# Fitting a nanobody to an MnmA-like C-terminal domain

A histidine sits on a loop beside a patch of β-strands rich in glycine and hydrophobic side chains. This is the site our nanobody faces on its target, a tRNA-specific 2-thiouridylase MnmA-like C-terminal domain-containing protein from Gammaproteobacteria.

Target sequence: MLYVVQGKDNPKLWKNIVSVSELHLINETSLLNNNYTASIRYRSQDTPVKVTQNENGYIFEFSAPQWAPAVGQSLVLFHENECLGGGVISEIH

Starting nanobody: EVQLVESGGGVVQPGGSLRLSCVASRIILGLIYMAWYRQTPGNQRDWLATIRLNGRTKYADSVKGRFTVSRDNAKNTVYLQMNSLRPEDTALYYCRDIIFDYWGQGTLVTVSS

Predicted starting complex, target first:
Amino acid sequence: MLYVVQGKDNPKLWKNIVSVSELHLINETSLLNNNYTASIRYRSQDTPVKVTQNENGYIFEFSAPQWAPAVGQSLVLFHENECLGGGVISEIH
Amino acid sequence: EVQLVESGGGVVQPGGSLRLSCVASRIILGLIYMAWYRQTPGNQRDWLATIRLNGRTKYADSVKGRFTVSRDNAKNTVYLQMNSLRPEDTALYYCRDIIFDYWGQGTLVTVSS
Repeated sequence: MLYVVQGKDNPKLWKNIVSVSELHLINETSLLNNNYTASIRYRSQDTPVKVTQNENGYIFEFSAPQWAPAVGQSLVLFHENECLGGGVISEIH
Repeated sequence: EVQLVESGGGVVQPGGSLRLSCVASRIILGLIYMAWYRQTPGNQRDWLATIRLNGRTKYADSVKGRFTVSRDNAKNTVYLQMNSLRPEDTALYYCRDIIFDYWGQGTLVTVSS
């Protein structure tokens, strides 16, 4: 049985800020834009995200709360509907 | 430890076809975001194609229409079908798990007259 949606009506499980300590890009590129979207796991809809780099990796602030993100889940980053890369979530804020 | 193993490389004449395979030795997160690259001596690895777990694909312009990436999730395998091969396609071909940044050892494709 797949993970069924226990707690989608629980507001404490909705989060909008995650960190990815190692972001792996398809091609070397600079993250100078602010028109990124991202998805967590196999979501069908990409959500606008603000990306900030610090000494420990990358912080992703989604424009809308995401349901129950977890350390170890995958994040995929997009620009103009093109996949740029991804990584593993290292922290939930 | 996960290993990605490419196979299917070889020598082929121009216009020929080859099918490469990339097999993961262990399941890690369902091979969510996989890519193919190639490398010629003295150059950086060039991205060729990506495939997502849901089957969505994207191709570099240099191979679009000639190469097709596909997957068999039951076998933990990603494929690269290469058609209409040209001498400039001669390279060492790698698969990569983008999320974890795992690379295979590469499989050599030589297209020679």

Every structure and binding outcome here is predicted, not measured. Residues are numbered sequentially along each chain, without an antibody numbering scheme.

In the starting model, the binder's CDR3 runs along target His24 and the strand spanning Gly85 to Val88, while CDR1 and CDR2 reach target Val76, Phe78 and Cys83. Each trial makes its replacements in the parent sequence, the best binder so far, and is compared with it.

## Trial 1: Tyr33→Gln and Ile98→Asn

Problem: In CDR1, Tyr33 touches target Ile26, Val76, Cys83 and Gly85. In CDR3, Ile98 meets target Gly85 and forms a backbone hydrogen bond with His24. Will the target be bound less tightly after Tyr33→Gln and Ile98→Asn?

Solution: Yes, far less tightly, the prediction says. No reliable pose emerges. Polar amides probably suit this greasy surface poorly, though neither replacement can be blamed alone.

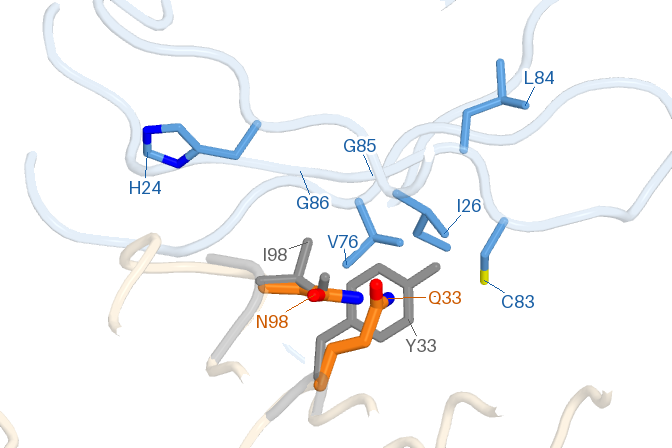
Tyr33→Gln and Ile98→Asn overlaid on the parent's pose near target His24, Ile26 and Val76, with old side chains gray, new ones orange and target residues blue. Here and below, any dashes link polar atoms that lie close in one sampled model; only those that persist from model to model count as bonds in the text.

## Trial 2: Arg52→Ser

Problem: Arg52 in CDR2 rests against target Phe78. Should I worry that Arg52→Ser might wreck binding?

Solution: No, it is predicted to enhance it, and this becomes the parent sequence. Ser52 makes no lasting contact. Binder Tyr33 now reaches target Phe78 and leaves Gly85, so the smaller residue may relieve crowding. The gain comes despite losing the salt bridge from binder Lys58 to target Glu82 and Ile98's backbone hydrogen bond.

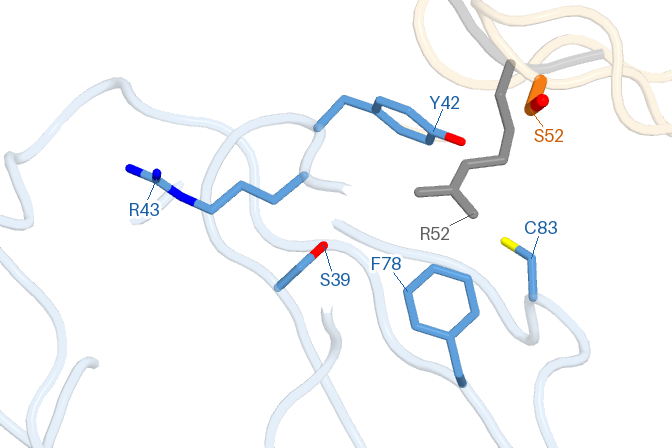
Arg52→Ser beside target Tyr42, Phe78 and Cys83.

## Trial 3: Tyr33→Ser

Problem: Tyr33 now lies against target Val76, Phe78 and Cys83. What affinity change is expected from Tyr33→Ser?

Solution: A predicted decrease. Ser33 only grazes target Val76 and Cys83, probably leaving the hydrophobic patch underfilled. A new salt bridge from binder Arg56 to target Asp46 does not compensate.

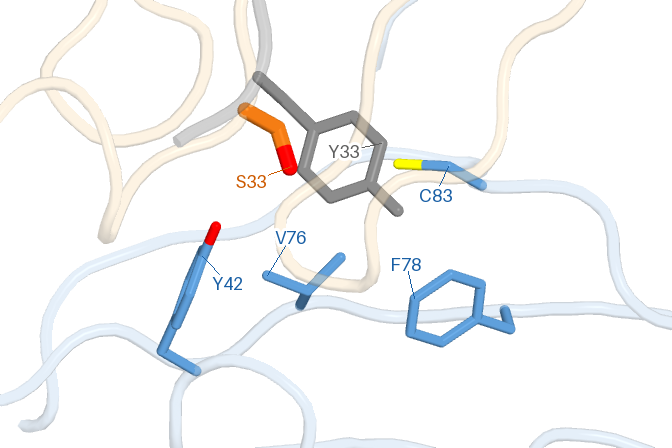
Tyr33→Ser with target Val76, Phe78 and Cys83.

## Trial 4: Thr50→Phe

Problem: Thr50 in CDR2 just brushes target Ile26. Would Thr50→Phe be a step backward?

Solution: Yes, modelled binding worsens. Phe50 reaches target Val76 and Phe78, but the pose shifts, and binder Tyr33 trades target Cys83 for Arg41 and Ser74. Framework residues Tyr37 and Trp47 both lose target Ile26, suggesting that the ring's bulk pushes the binder off useful contacts.

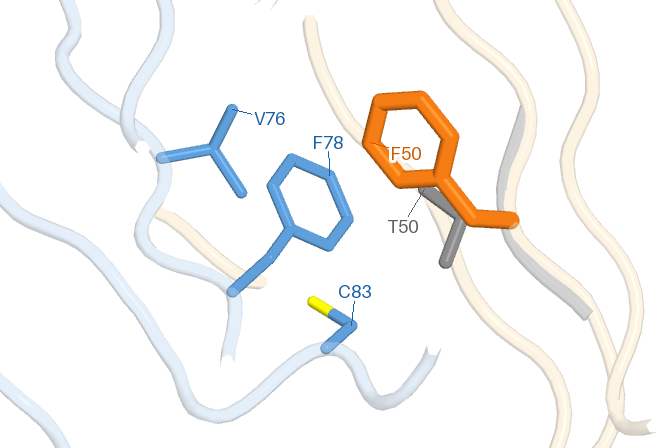
Thr50→Phe near target Val76, Phe78 and Cys83, with the old binder overlaid on the new pose.

## Trial 5: Ile32→Leu

Problem: Ile32 in CDR1 skims target Ser74 and Val76. Should Ile32→Leu go into the affinity-maturation round?

Solution: Yes, it is predicted to boost binding, and it joins Ser52 in the parent sequence. Leu32 settles against target Tyr42. Leucine branches farther from the backbone than isoleucine, which may help it reach that ring.

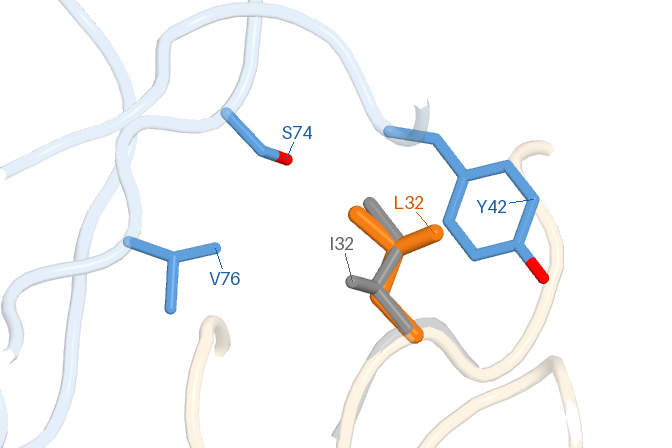
Ile32→Leu among target Tyr42, Ser74 and Val76.

## Trial 6: Ser52→Arg

Problem: Ser52 has no stable partner on the target. Is Ser52→Arg worth synthesizing for tighter binding?

Solution: No, it is predicted to bind far worse. Arg52 regains target Phe78, so the contact alone does not explain the drop. It may compete for room with binder Tyr33, which uses the same ring in the parent.

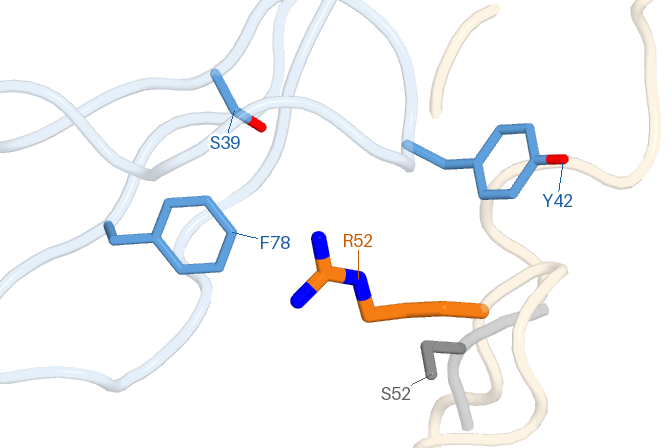
Ser52→Arg near target Ser39, Tyr42 and Phe78.

## Trial 7: Thr50→Ser and Ile98→Arg

Problem: Thr50 lightly touches target Ile26, while Ile98 sits against Ile26 and Gly85. Will Thr50→Ser with Ile98→Arg loosen the grip?

Solution: Yes, greatly, in the model. The binder adopts a different pose, with Ser50 out of steady contact and Arg98 only grazing target Ile26 and Asn27. A long, charged side chain may fit badly here, but the two effects are not separated.

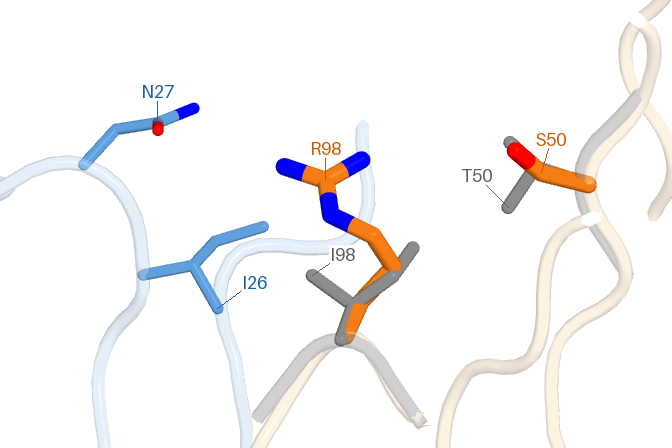
Ile98→Arg and Thr50→Ser near target Ile26 and Asn27, with the old binder overlaid on the new pose.

## Trial 8: Tyr33→Arg and Asp101→Ser

Problem: Tyr33 covers target Val76, Phe78 and Cys83, and Asp101 in CDR3 leans on target His24. Might Tyr33→Arg with Asp101→Ser wreck binding?

Solution: Yes, binding is predicted to worsen sharply, and the model finds no convincing pose. Burying a charge on the hydrophobic patch is a plausible cause, although losing the aspartate may contribute.

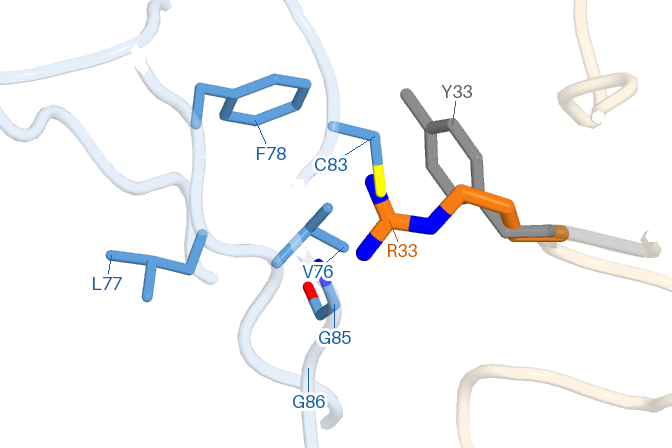
Tyr33→Arg overlaid on the parent's pose, with target Val76, Phe78 and Cys83.

## Trial 9: Ile99→Ala

Problem: Ile99 in CDR3 covers target Gly86 and Gly87 and makes a backbone hydrogen bond to His24. How should Ile99→Ala change affinity?

Solution: A large decrease is predicted. Ala99 touches target Ser74 and Gly87, while binder Leu32 loses target Tyr42 and binder Tyr33 loses Phe78. New contacts with target Ile26 and Asp46 do not rescue it. Glycines leave space above a strand, and a methyl group is probably too small to fill it.

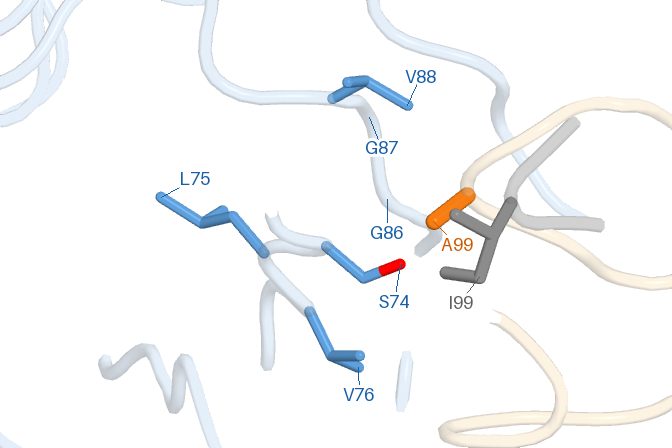
Ile99→Ala with target Ser74, Gly86 and Gly87.

## Trial 10: Phe100→Leu

Problem: Phe100 in CDR3 rests on target Val88. Would Phe100→Leu set this binder back?

Solution: No, the prediction is more like standing still, and the parent keeps Phe100. Leu100 only brushes target His24 and Val88, suggesting that close aromatic packing here adds little.

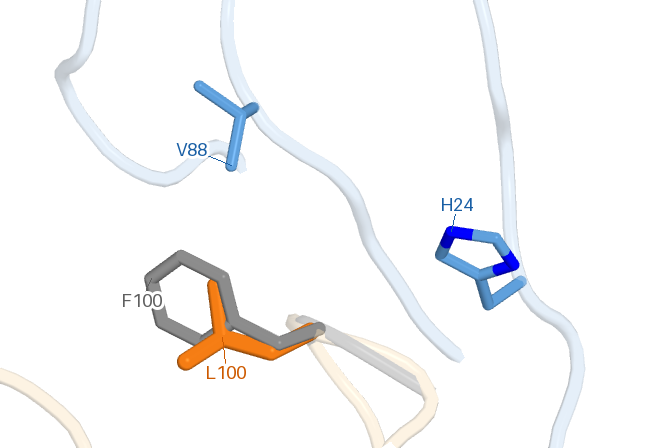
Phe100→Leu beside target His24 and Val88.

## Trial 11: Tyr33→Phe and Leu53→Ala

Problem: Tyr33 contacts target Val76, Phe78 and Cys83, and Leu53 in CDR2 contacts target Tyr42. Do Tyr33→Phe and Leu53→Ala belong in the maturation round?

Solution: No, together they are predicted to undermine binding. Phe33 meets target Ile26, Val76, Cys83 and Gly85 but not Phe78. Ala53 still touches target Tyr42, and binder Ile98 regains its hydrogen bond. These contacts do not explain the decline, and either replacement could be responsible.

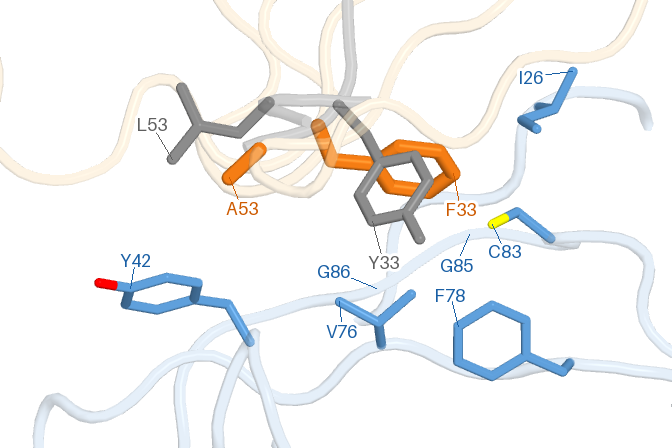
Tyr33→Phe and Leu53→Ala with target Ile26, Tyr42, Val76 and Cys83.

## Trial 12: Lys58→Ser

Problem: Lys58 in CDR2 has no steady contact in this parent. Is Lys58→Ser worth making if I want tighter binding?

Solution: Probably not, as predicted binding looks unchanged, and Lys58 stays. Ser58 forms a hydrogen bond with target Glu82, but such a bond may gain little over those both groups can make with water.

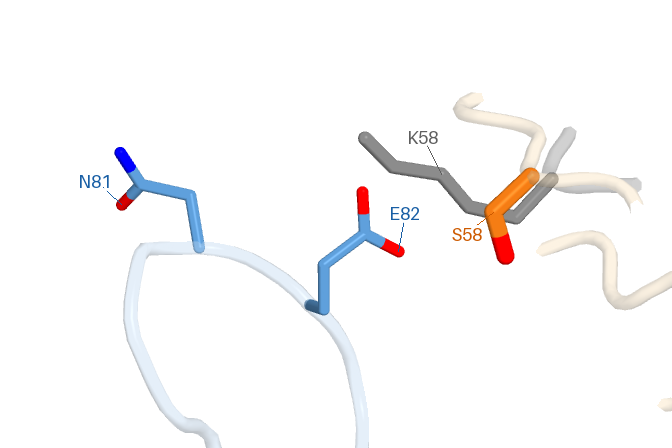
Lys58→Ser near target Asn81 and Glu82.

## Trial 13: Tyr33→Ser

Problem: Tyr33 still spans target Val76, Phe78 and Cys83, and the parent now carries Leu32. Will Tyr33→Ser weaken binding in this setting?

Solution: Yes, the predicted loss is large, with no dependable pose. Leu32 apparently cannot substitute for hydrophobic bulk next door.

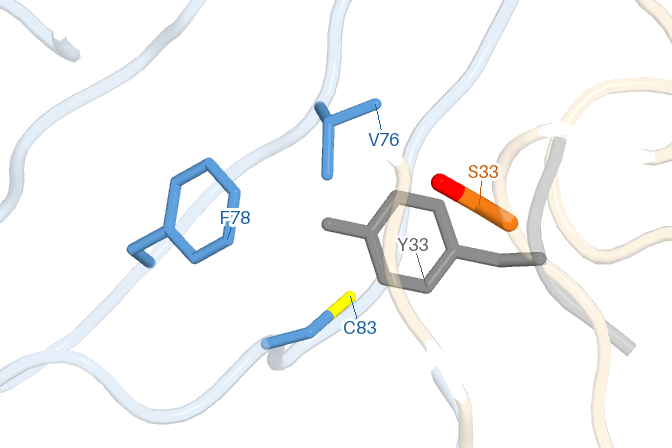
Tyr33→Ser against target Val76, Phe78 and Cys83.

## Trial 14: Asp101→Tyr

Problem: Asp101 sits against target His24. Should I be worried about Asp101→Tyr?

Solution: Yes, binding is predicted to be much worse. The model cannot place the binder with confidence, so the reason is uncertain. The ring may crowd the histidine's loop, or the negative charge may be missed.

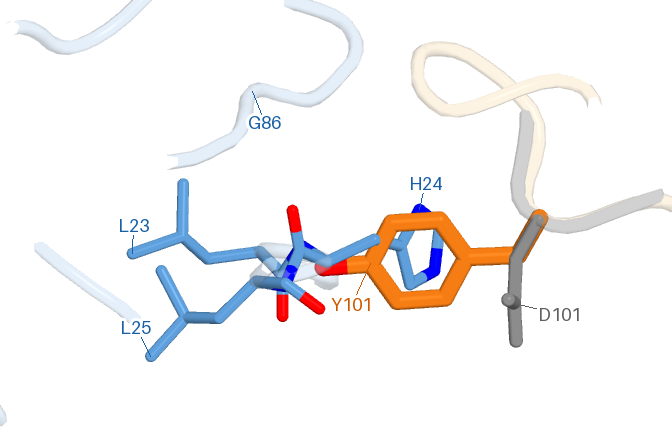
Asp101→Tyr overlaid on the parent's pose, beside target Leu23, His24 and Leu25.

## Trial 15: Ile98→Pro

Problem: Ile98 nestles against target Ile26 and Gly85. What is the expected effect of Ile98→Pro on affinity?

Solution: A steep predicted decrease, without a trustworthy pose. Proline restricts the backbone and lacks an amide hydrogen, so it may distort the stretch of CDR3 that runs along the target.

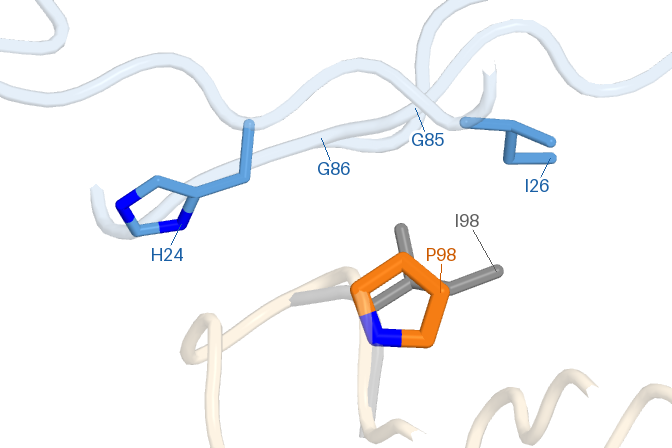
Ile98→Pro overlaid on the parent's pose, with target His24, Ile26 and Gly85.

## Trial 16: Tyr33→Leu and Ser52→Arg

Problem: Tyr33 lies on target Val76, Phe78 and Cys83, while Ser52 has no lasting contact. Would Tyr33→Leu with Ser52→Arg be a step backward?

Solution: No, it is a predicted step forward, and both enter the parent sequence. Leu33 packs against target Cys83 and Gly85, Arg52 takes Phe78, and binder Ile98 recovers its backbone hydrogen bond to target His24.

This variant differs from the one in trial 6 only at position 33, so leucine is what makes the difference when Arg52 is present. It probably keeps the patch covered while leaving room for arginine. Leu33 with Ser52 remains untested.

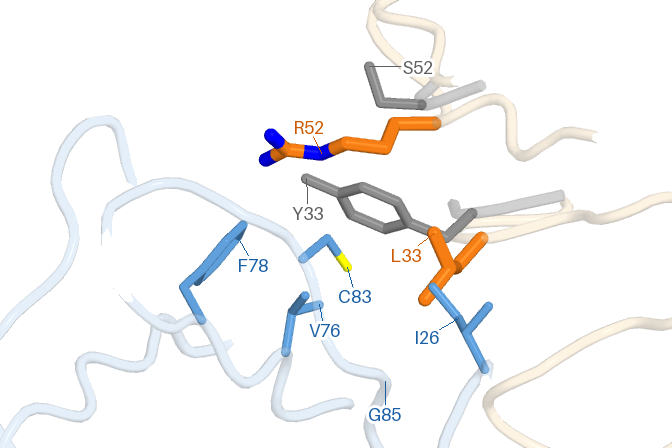
Tyr33→Leu and Ser52→Arg with target Phe78, Cys83 and Gly85.

## Trial 17: Arg52→Lys and Ile99→Phe

Problem: Arg52 rests on target Phe78. Ile99 covers target Ser74, Gly86 and Gly87 and bonds to His24 through its backbone. Should Arg52→Lys and Ile99→Phe advance to maturation?

Solution: No, they are predicted to undermine binding severely, and no credible pose appears. Phenylalanine may overfill the space above the glycines, or lysine may lack the flat face that arginine can offer a ring.

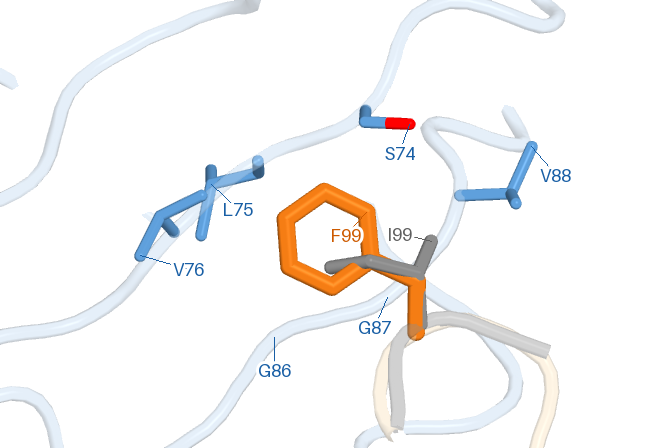
Ile99→Phe overlaid on the parent's pose, with target Ser74, Gly86 and Gly87.

## Trial 18: Gly30→Arg

Problem: Gly30 in CDR1 makes no steady target contact. Is Gly30→Arg worth synthesizing for a tighter binder?

Solution: Probably not, since modelled binding is about the same, and Gly30 stays. Arg30 merely grazes target Tyr42, as might be expected at the rim of an interface.

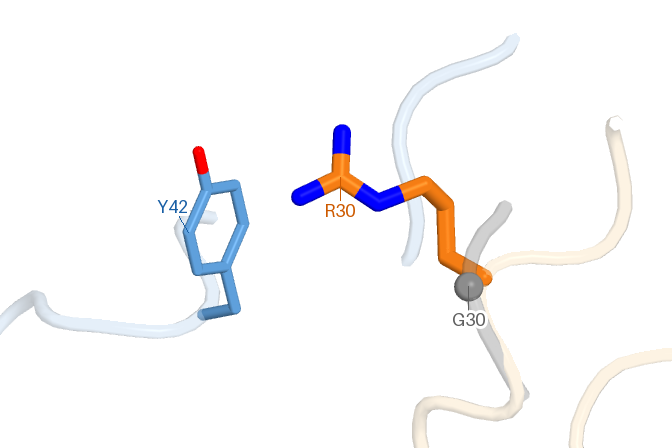
Gly30→Arg beside target Tyr42.

## Trial 19: Leu32→Phe and Asp101→Ser

Problem: Leu32 touches target Tyr42, and Asp101 touches target His24. Will the target be held less tightly after Leu32→Phe and Asp101→Ser?

Solution: Yes, less tightly, by prediction. Phe32 meets target Tyr42 and Ser74, and Ser101 still contacts His24. However, binder Ile98 and Ile99 both lose their backbone hydrogen bonds to that histidine. This may explain the decline, though either replacement could cause it.

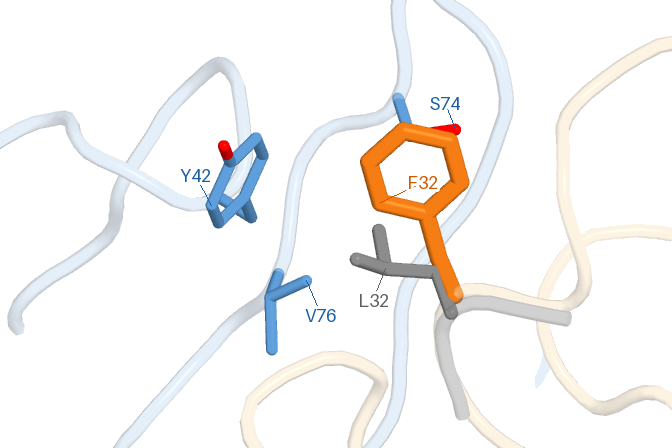
Leu32→Phe among target Tyr42, Ser74 and Val76.

## The resulting design

The best design comes from trial 16. With Arg52 restored, it differs from the start only by Ile32→Leu and Tyr33→Leu. It is predicted to bind far better than the starting nanobody, and its modelled interface is moderately confident.

Final nanobody: EVQLVESGGGVVQPGGSLRLSCVASRIILGLLLMAWYRQTPGNQRDWLATIRLNGRTKYADSVKGRFTVSRDNAKNTVYLQMNSLRPEDTALYYCRDIIFDYWGQGTLVTVSS

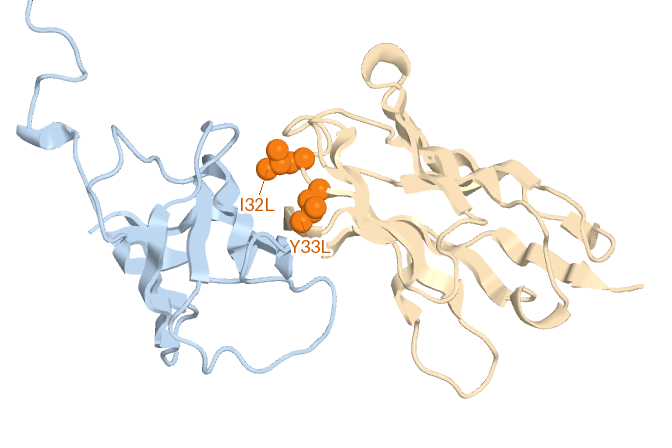
The whole final complex, with the target pale blue, the binder pale orange and side chains that differ from the start as orange spheres.

## What this target wants

The predictions favor medium-sized hydrophobic side chains at the center of the interface. Binder Leu32 meets target Tyr42, as does Leu53, and Leu33 covers target Cys83 and Gly85. Positions 33 and 52 are best chosen together: tyrosine fares better with serine, while leucine with arginine is the best pairing tried.

In CDR3, they favor keeping Ile98 and Ile99 over the target's glycine-rich strand, with their backbone hydrogen bonds to His24 and with binder Asp101 alongside. The final model also holds the target's loop through hydrogen bonds from binder Tyr37 and Arg96 to the backbone of target Ile26 and Leu25, respectively, while binder Trp47 packs against Ile26. Those three binder positions are untested.

Binder positions 30, 58 and 100 tolerate the single replacements tried. The predictions disfavor serine at 33, phenylalanine at 50, proline at 98, alanine at 99 and tyrosine at 101. Other polar or charged residues at 33 and 98 also look risky, though that evidence comes only from paired replacements.